Mutating an antibody Fv against a Microlunatus TIGR03086 family protein

The target was a TIGR03086 family protein from Microlunatus: MSSSHPDAVGGVCDAVAAVLLDPPPQALDSPTPCSGFDLRALVEHFVGTSGALARLGLDRPLDPDDPWGGGAGSAEGDWAALLRGNLADLARGWGRPEAWSGEAQVGGSRLPRAMLGEMALVEVAAHGWDVARALGRTLELPPPAAERVEQAVAATAVLGRQMGAYGPEMEVPADAPALDRALAQAGRDPRWSPAG

The starting Fv, with heavy (HC) and light (LC) chains each numbered sequentially: VH: EVQLVESGGGLVQPGGSLRLSCAASGFLLLFSYIHWVRQSPGKGLEWVARINPLMGAMRYADSVKGRFTISADTSKNTAYLQMNSLRAEDTAIYYCSREAEILGQYRDYWGQGTLVTVSS VL: DIQMTQSPILLSASVGDRVTITCRASQDVLYGLAWYQQRTNGSPRLLIYSAKLRASGVPSRFSGSRSGTDFTLTISSLQPEDIADYYCQQSYTLPYTFGAGTKVEIK

Folding the sequences together gives this model.
Amino acid sequence: MSSSHPDAVGGVCDAVAAVLLDPPPQALDSPTPCSGFDLRALVEHFVGTSGALARLGLDRPLDPDDPWGGGAGSAEGDWAALLRGNLADLARGWGRPEAWSGEAQVGGSRLPRAMLGEMALVEVAAHGWDVARALGRTLELPPPAAERVEQAVAATAVLGRQMGAYGPEMEVPADAPALDRALAQAGRDPRWSPAG
Amino acid sequence: EVQLVESGGGLVQPGGSLRLSCAASGFLLLFSYIHWVRQSPGKGLEWVARINPLMGAMRYADSVKGRFTISADTSKNTAYLQMNSLRAEDTAIYYCSREAEILGQYRDYWGQGTLVTVSS
Amino acid sequence: DIQMTQSPILLSASVGDRVTITCRASQDVLYGLAWYQQRTNGSPRLLIYSAKLRASGVPSRFSGSRSGTDFTLTISSLQPEDIADYYCQQSYTLPYTFGAGTKVEIK
Repeated sequence: MSSSHPDAVGGVCDAVAAVLLDPPPQALDSPTPCSGFDLRALVEHFVGTSGALARLGLDRPLDPDDPWGGGAGSAEGDWAALLRGNLADLARGWGRPEAWSGEAQVGGSRLPRAMLGEMALVEVAAHGWDVARALGRTLELPPPAAERVEQAVAATAVLGRQMGAYGPEMEVPADAPALDRALAQAGRDPRWSPAG
Repeated sequence: EVQLVESGGGLVQPGGSLRLSCAASGFLLLFSYIHWVRQSPGKGLEWVARINPLMGAMRYADSVKGRFTISADTSKNTAYLQMNSLRAEDTAIYYCSREAEILGQYRDYWGQGTLVTVSS
Repeated sequence: DIQMTQSPILLSASVGDRVTITCRASQDVLYGLAWYQQRTNGSPRLLIYSAKLRASGVPSRFSGSRSGTDFTLTISSLQPEDIADYYCQQSYTLPYTFGAGTKVEIK
């Protein structure tokens, strides 16, 4: 069901791209909600992963030597433009319903495309939110996109914890917005802000 | 809870072969980079090889290319280093390490090491 | 290959001292630099990654910094448990390369 809703992908990508406009020059040393990452490290991770997931959505091959690490050094350039470009490609690829069906050949492995799409949606939404909070900005998703992200986090929760990508689930109020519920399930504190 | 355990080291004559194992627990090998790094008194720490099990992509230091083969069996959550045509300068403690998914490029967990001695 | 030149080879200091270990890369590695601690008979332990980010569980007395291709590990107040060998390692490009190490001891 959720894998057949490509309009949500575009909504998430557009919202994250808007957060990335004109970042402050010194932002790269800012802390982020993602423990272990300052904004510099997060940006380089996100450029790499968003690029890889965009290629998968477009049915293009990954770098065989370093499939997830294409973001190294990207913080030294116009990283926001790189991320916006990757998000546009990701939205174009995963916005196609056929991108969610069947299996993709990923190097020597065949992986369900629906699983890869769920990972893409979570990666964009979670790290888009991490960047937004690091910049002192708010990520606002259209309600259907926020609900779709919550479903994607739920669908990937076991794998995400096994990969170390998700921290322990956090508590939120019973009436929390869908994005806050998704973030909490992925181990983020939705009320996180830069300290001091 | 993440753990890496190396085994398979020992004494071998020059020209011989050994196969090292790196048994992983607490994470999925398929979605990790696994490295072999060796340590010797003469050369200190030296990166040897890396595998990305998802892609089947393997990289090697020039000093071991053509002689060593890194591999992974994701069903056993175990990586391997097949070492052929061993030389005295390959004598070292061999460590496997995981490159952390959330940290990207850095090794955050190391095994205890296994000693390989190449001697006549 | 990127060469990592680490100094000093041996550092003797008293408990409570501020100590500094340096590492120079032969070419730009940006922030792709890690520091490892290795106690006697132990495996390497990650202290600092991305030049300045402290790994989980590492005491706040450890810090890292970058100036161009020069990198510094600082222990603000040396403790007895900090007796170890320390290594820098670049992870910017393959082959990854390590400094020769610094032995830190209490005098």

All structures and binding outcomes here were computed, and none was measured.

Round 1 paired HC F31I with HC M55I. Phe31 in CDR-H1 had rested on target Met163, while Met55 in CDR-H2 lay against target Leu62, Pro67, Val106 and Gly107 and shared a backbone hydrogen bond with Gly108. The pair was predicted to be very harmful, and the starting design remained the template. No reliable pose emerged. Branched isoleucine may have lacked the necessary reach at either site.

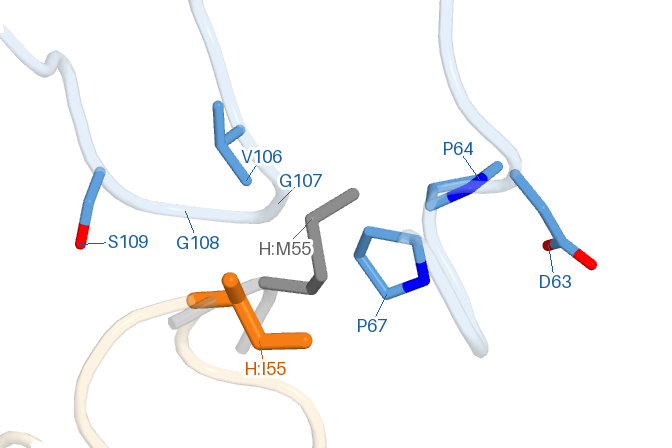
HC M55I near target Pro67, Val106 and Gly107, with the old side chain gray, the new one orange and target residues blue. Dashes in these pictures mark polar contacts in a single prediction; some don't hold up in repeat predictions, and the text doesn't count them.

Round 2 combined HC L103F in CDR-H3 with LC Y31W in CDR-L1. The leucine had grazed target Gly36 and Phe37, and the tyrosine had leaned on target Arg40. Predicted affinity hardly moved, so neither was kept. HC Phe103 brushed target His45, and LC Trp31 still met Arg40, suggesting that either aromatic ring could lie against that arginine. Added packing of HC Arg59 on target Asp65 and HC Ile102 on target Trp68 brought no evident benefit.

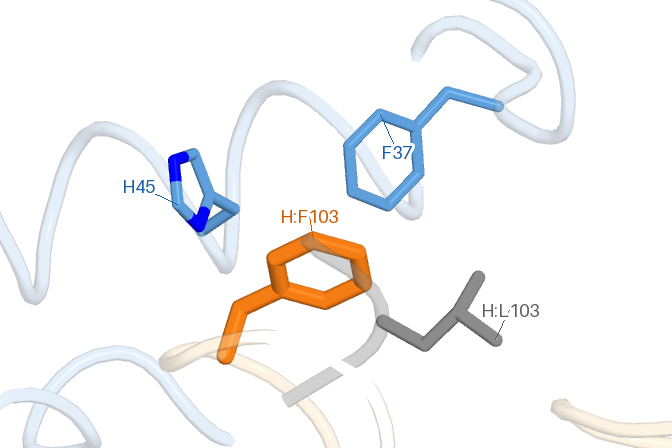
HC L103F near target Phe37 and His45, with the old binder laid onto the new pose.

Round 3 tried HC Q105W, at a CDR-H3 glutamine that just reached target Ala72. It was predicted to be harmless but no help, and the template stood. The tryptophan only skimmed target Gly70, Gly71 and Ala72, probably burying too little surface to matter.

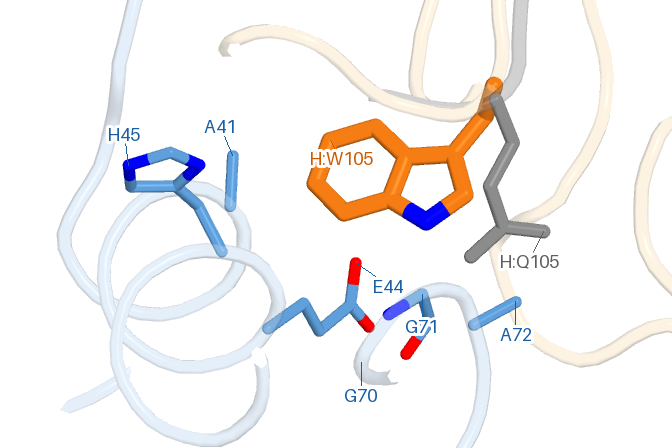
HC Q105W beside target Gly70, Gly71 and Ala72.

Round 4 made HC M55N alone, replacing the methionine set among target Leu62, Pro67, Val106 and Gly107. This was expected to reduce affinity sharply and was dropped. The variant could not be placed with confidence. Asparagine is shorter and polar, so this largely nonpolar patch seemed to need methionine's long hydrophobic chain, consistent with round 1.

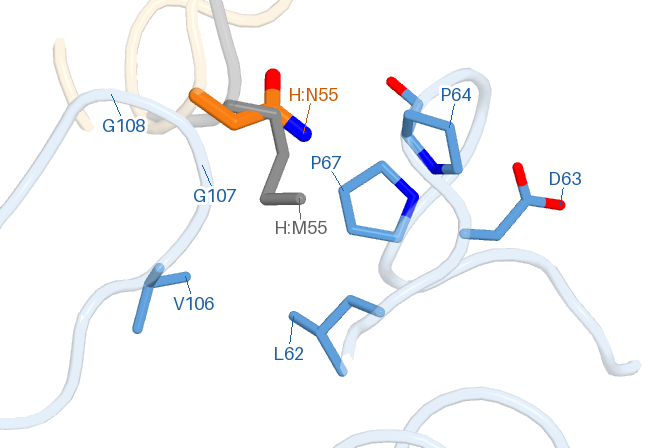
HC M55N laid onto the earlier pose, among target Leu62, Pro67 and Val106.

Round 5 brought together HC L28T, L30T and F31M in CDR-H1 and LC L53Q in CDR-L2. HC Leu28 had contacted target Gln162, HC Leu30 had grazed Ser109, HC Phe31 had met Met163, and LC Leu53 had rested on Asp38. A large drop in predicted affinity ruled the set out. It gave no dependable pose. Losing several hydrophobic surfaces at once was a possible cause.

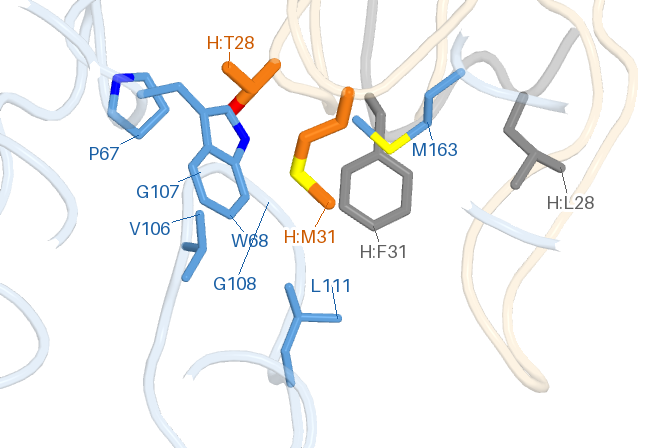
HC F31M and L28T, with target Trp68, Leu111 and Met163.

Round 6 introduced HC I102G with LC Y31A, K52T and L53Y. HC Ile102 had packed against target Ala165, LC Tyr31 against Arg40 and LC Leu53 against Asp38, while LC Lys52 formed a salt bridge with target Asp29 close to the like-charged Arg40. The combination was predicted to be very harmful and was discarded. No convincing complex was found. The mutations removed two packing side chains and a charge pair, which may have outweighed any relief from repulsion.

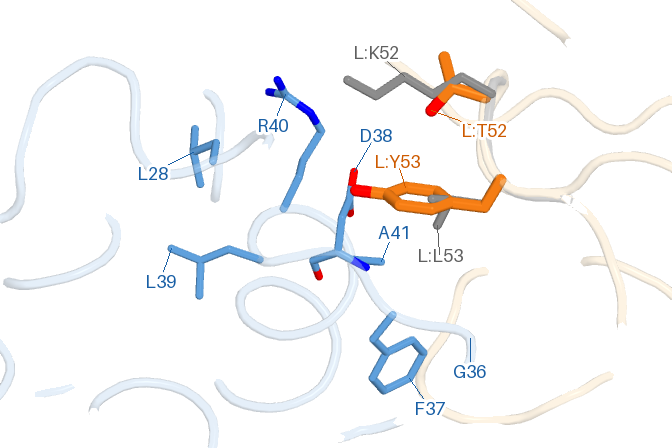
LC L53Y and K52T laid onto the earlier pose, near target Asp38 and Arg40.

Round 7 isolated HC L28T, at the leucine lying against target Gln162. Alone it was predicted to be harmless, with no gain to carry forward. Threonine lightly touched target Leu159, Gln162 and Met163, and HC Leu54 gained a backbone hydrogen bond with target Gly108. The leucine at position 28 thus seemed dispensable, and its loss alone did not explain round 5.

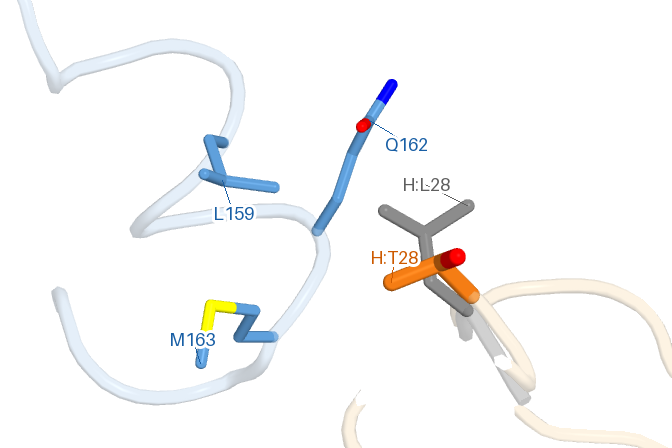
HC L28T beside target Leu159, Gln162 and Met163.

Round 8 made HC Y33F in CDR-H1, where tyrosine had hydrogen bonded to target Asp66. The mutation was expected to enhance affinity, and the variant became the template. Phenylalanine packed against target Asp65 and Pro67, HC Arg50 gained a salt bridge with Asp65, and HC Leu54 gained the backbone bond to target Gly108. Removing the hydroxyl may have let the neighbouring residues settle more favorably in this pose.

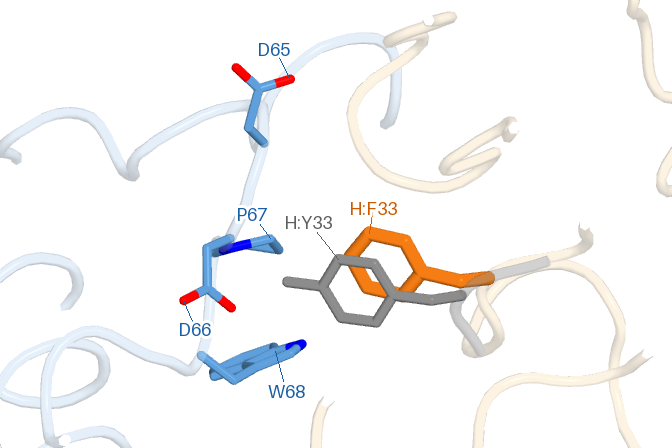
HC Y33F against target Asp65, Asp66, Pro67 and Trp68.

Round 9 tested HC L28D, R98L and Q105R with LC L53K. HC Leu28 had met target Gln162 and LC Leu53 target Asp38, whereas HC Arg98 and Gln105 had no lasting target contact. Affinity was expected to fall steeply, so the template was retained. Without a trustworthy pose, contacts could not explain why. Charging two packing positions, or disturbing the base of CDR-H3, may have contributed.

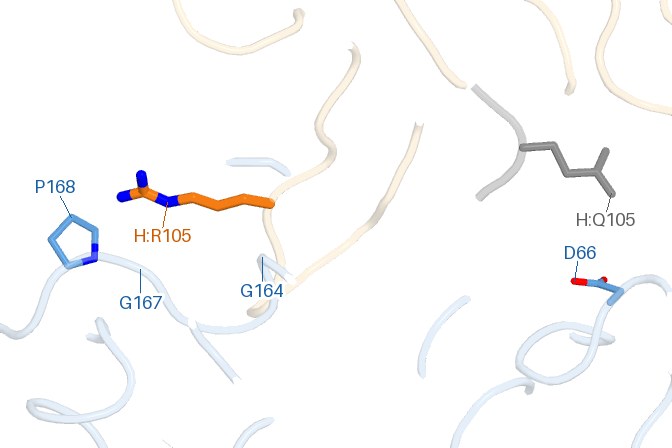
HC Q105R laid onto the earlier pose, near target Asp66 and Gly164.

Round 10 joined HC F27Y to HC L54Y. Phe27 had only brushed target Gln162. Leu54 had nestled among target Trp68, Val106 and Leu111, its backbone bonded to Gly108 and Ser109. Predicted to be strongly harmful, the pair was set aside. The modelled binder found no settled position. Tyrosine was perhaps too bulky for the leucine's niche, although neither mutation was tested alone.

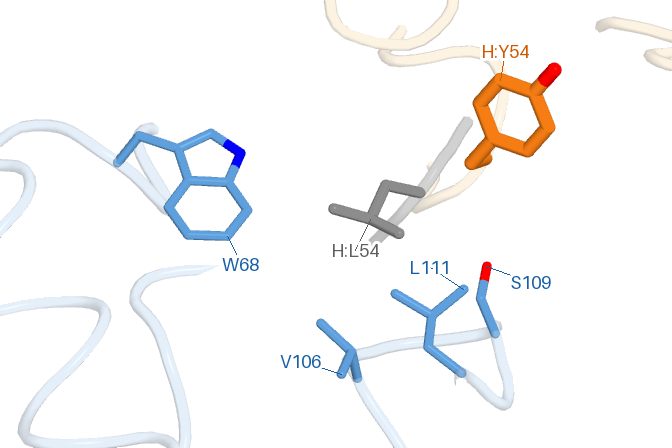
HC L54Y laid onto the earlier pose, among target Trp68, Val106 and Leu111.

Round 11 comprised HC L28P, L30P, F31N and N52G. Leu28 had packed against target Gln162 and Phe31 against target Leu159 and Met163, while Leu30 grazed target Ser109 and Asn52 grazed target Pro64 and Pro67. These mutations were expected to reduce affinity greatly and were not adopted. The pose was again uncertain. Two prolines could have distorted CDR-H1 just as it lost an aromatic contact.

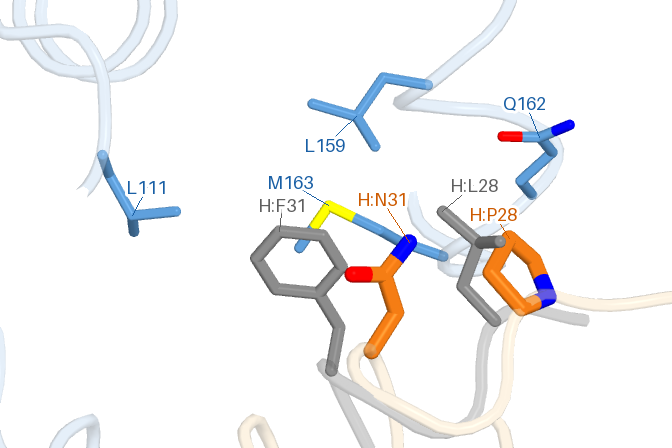
HC F31N and L28P laid onto the earlier pose, near target Leu159, Gln162 and Met163.

Round 12 paired HC R59N with HC Q105H. Arg59 in CDR-H2 had formed a salt bridge with target Asp65, and Gln105 had no steady partner. The pair was predicted to be harmful, leaving the template in place. Asn59 scarcely reached Asp65, His105 brushed target Asp66, and HC Arg50 also lost its bridge to Asp65. Weaker charge pairing with this acidic loop was the likeliest reason.

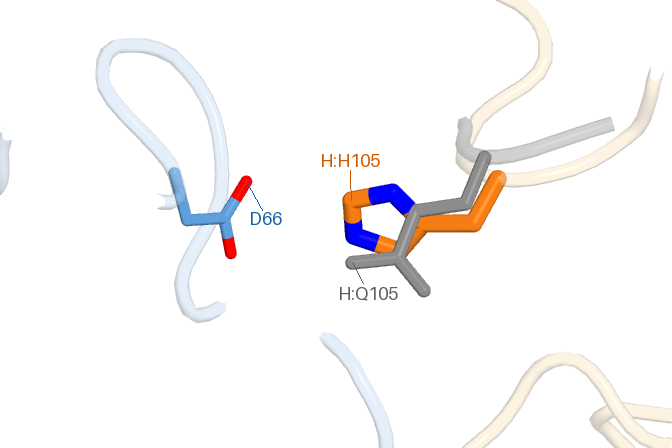
HC Q105H beside target Asp66.

Round 13 combined HC L103F and Q105P, at CDR-H3 positions that made no persistent target contact in the template. Together they were predicted to be helpful, and both were carried forward. Phe103 packed against target Gly36 and Phe37, while Pro105 found no steady partner. Since L103F had brought no gain in its round 2 setting, proline may have shaped the loop to present the ring, though the backgrounds also differed elsewhere.

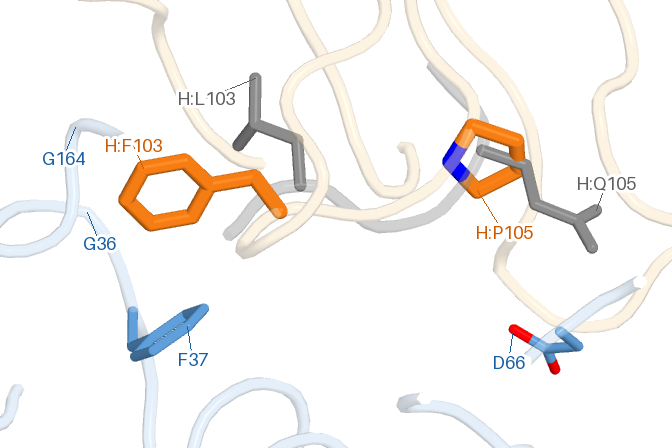
HC L103F and Q105P, with target Gly36, Phe37, Asp66 and Gly164.

Round 14 applied HC L28T, A100I and E101K along with the reversion HC F33Y. Leu28 had grazed target Leu159 and Gln162, Phe33 had rested on target Pro67, Ala100 had no stable contact, and Glu101 had skimmed target Trp68 and Met163. The set was expected to enhance affinity and became the template.

The pose shifted. HC Lys101 formed a salt bridge with target Asp66, hydrogen bonded to the Gly69 backbone and used its own backbone to bond with His45. HC Tyr33 bonded to target Asp66 and the Trp68 backbone while packing along Asp66, Pro67 and Trp68. HC Thr28 met target Met163, which HC Ile100 just reached. HC Phe31 left Met163 and gained Trp68, HC Asn52 bonded to the backbones of target Pro64 and Asp65, and HC Leu54 lost its bonds to target Gly108 and Ser109. Reversing a negative charge near the acidic loop plausibly helped, and the new pose seemed to suit the tyrosine hydroxyl better, but no single mutation could be credited.

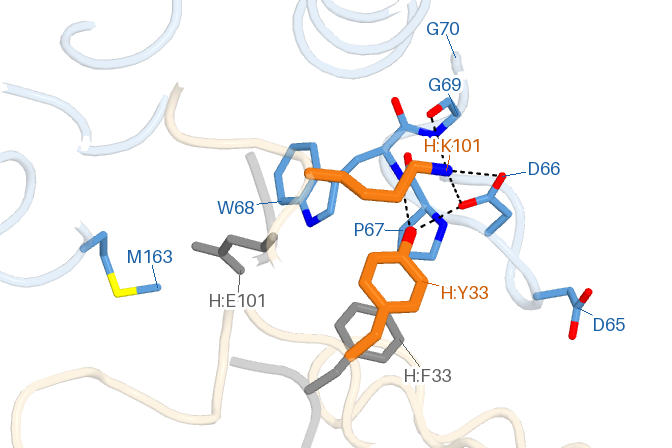
HC F33Y and E101K beside target Asp66, Pro67, Trp68 and Gly69.

Round 15 tried HC F31Y, A57F and F103H with LC V29A. HC Phe31 had lain against target Trp68, Leu111 and Leu159, and HC Phe103, in the shifted pose, against target Met119, Leu159, Met163 and Ala165. HC Ala57 had grazed target Pro64 and Asp65, and LC Val29 target Ala72. The set was predicted to be very harmful and was rejected. No credible pose remained. More polar rings may have suited the hydrophobic patches poorly, or the added bulk at HC 57 may have crowded the acidic loop.

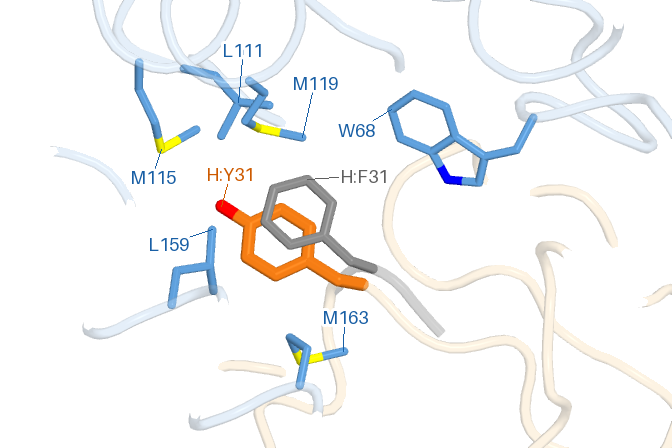
HC F31Y laid onto the earlier pose, near target Trp68, Leu111 and Leu159.

The best design was the round 14 template, predicted to bind far better than the start. It carried HC L28T, A100I, E101K, L103F and Q105P, with HC Tyr33 restored and the LC unchanged: VH: EVQLVESGGGLVQPGGSLRLSCAASGFTLLFSYIHWVRQSPGKGLEWVARINPLMGAMRYADSVKGRFTISADTSKNTAYLQMNSLRAEDTAIYYCSREIKIFGPYRDYWGQGTLVTVSS VL: DIQMTQSPILLSASVGDRVTITCRASQDVLYGLAWYQQRTNGSPRLLIYSAKLRASGVPSRFSGSRSGTDFTLTISSLQPEDIADYYCQQSYTLPYTFGAGTKVEIK

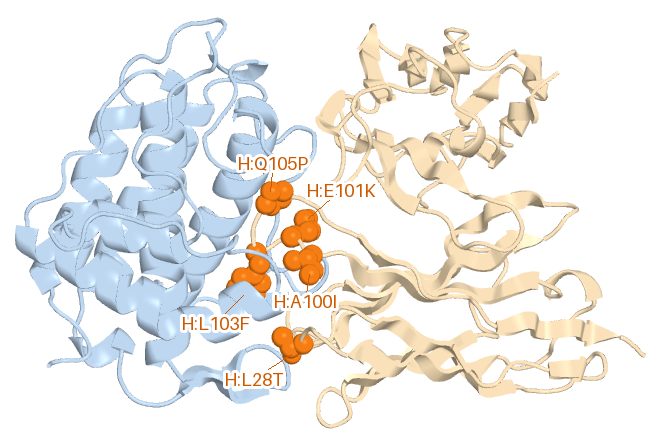
The whole final complex, with the target pale blue, the binder pale orange and side chains that differ from the start as orange spheres.

Overall, the predictions favored hydrophobic side chains around target Pro67, Trp68, Val106 and Leu159. Methionine at HC 55 had the most direct support, while leucine at HC 54, isoleucine at HC 102 and phenylalanine at HC 31 and 103 were supported by contacts and combined mutations. At target Asp65 and Asp66, they favored positive charge and hydrogen bond donors, supplied by HC Arg50, Asn52, Arg59 and Lys101, plus an aromatic ring at HC 33 whose hydroxyl seemed useful or not according to the pose. HC Pro105 and LC Tyr49 ended up covering the target loop around Gly36, while an aromatic at LC 31 met target Arg40 and LC Lys52 paired with target Asp29 and Asp38.

HC 28 tolerated threonine, and bulk that merely skimmed the surface offered no predicted gain. The predictions argued against a short polar residue at HC 55 and, less directly, against giving up the charge pairing with target Asp65, enlarging HC 54, placing prolines in CDR-H1 or making several packing positions polar at once.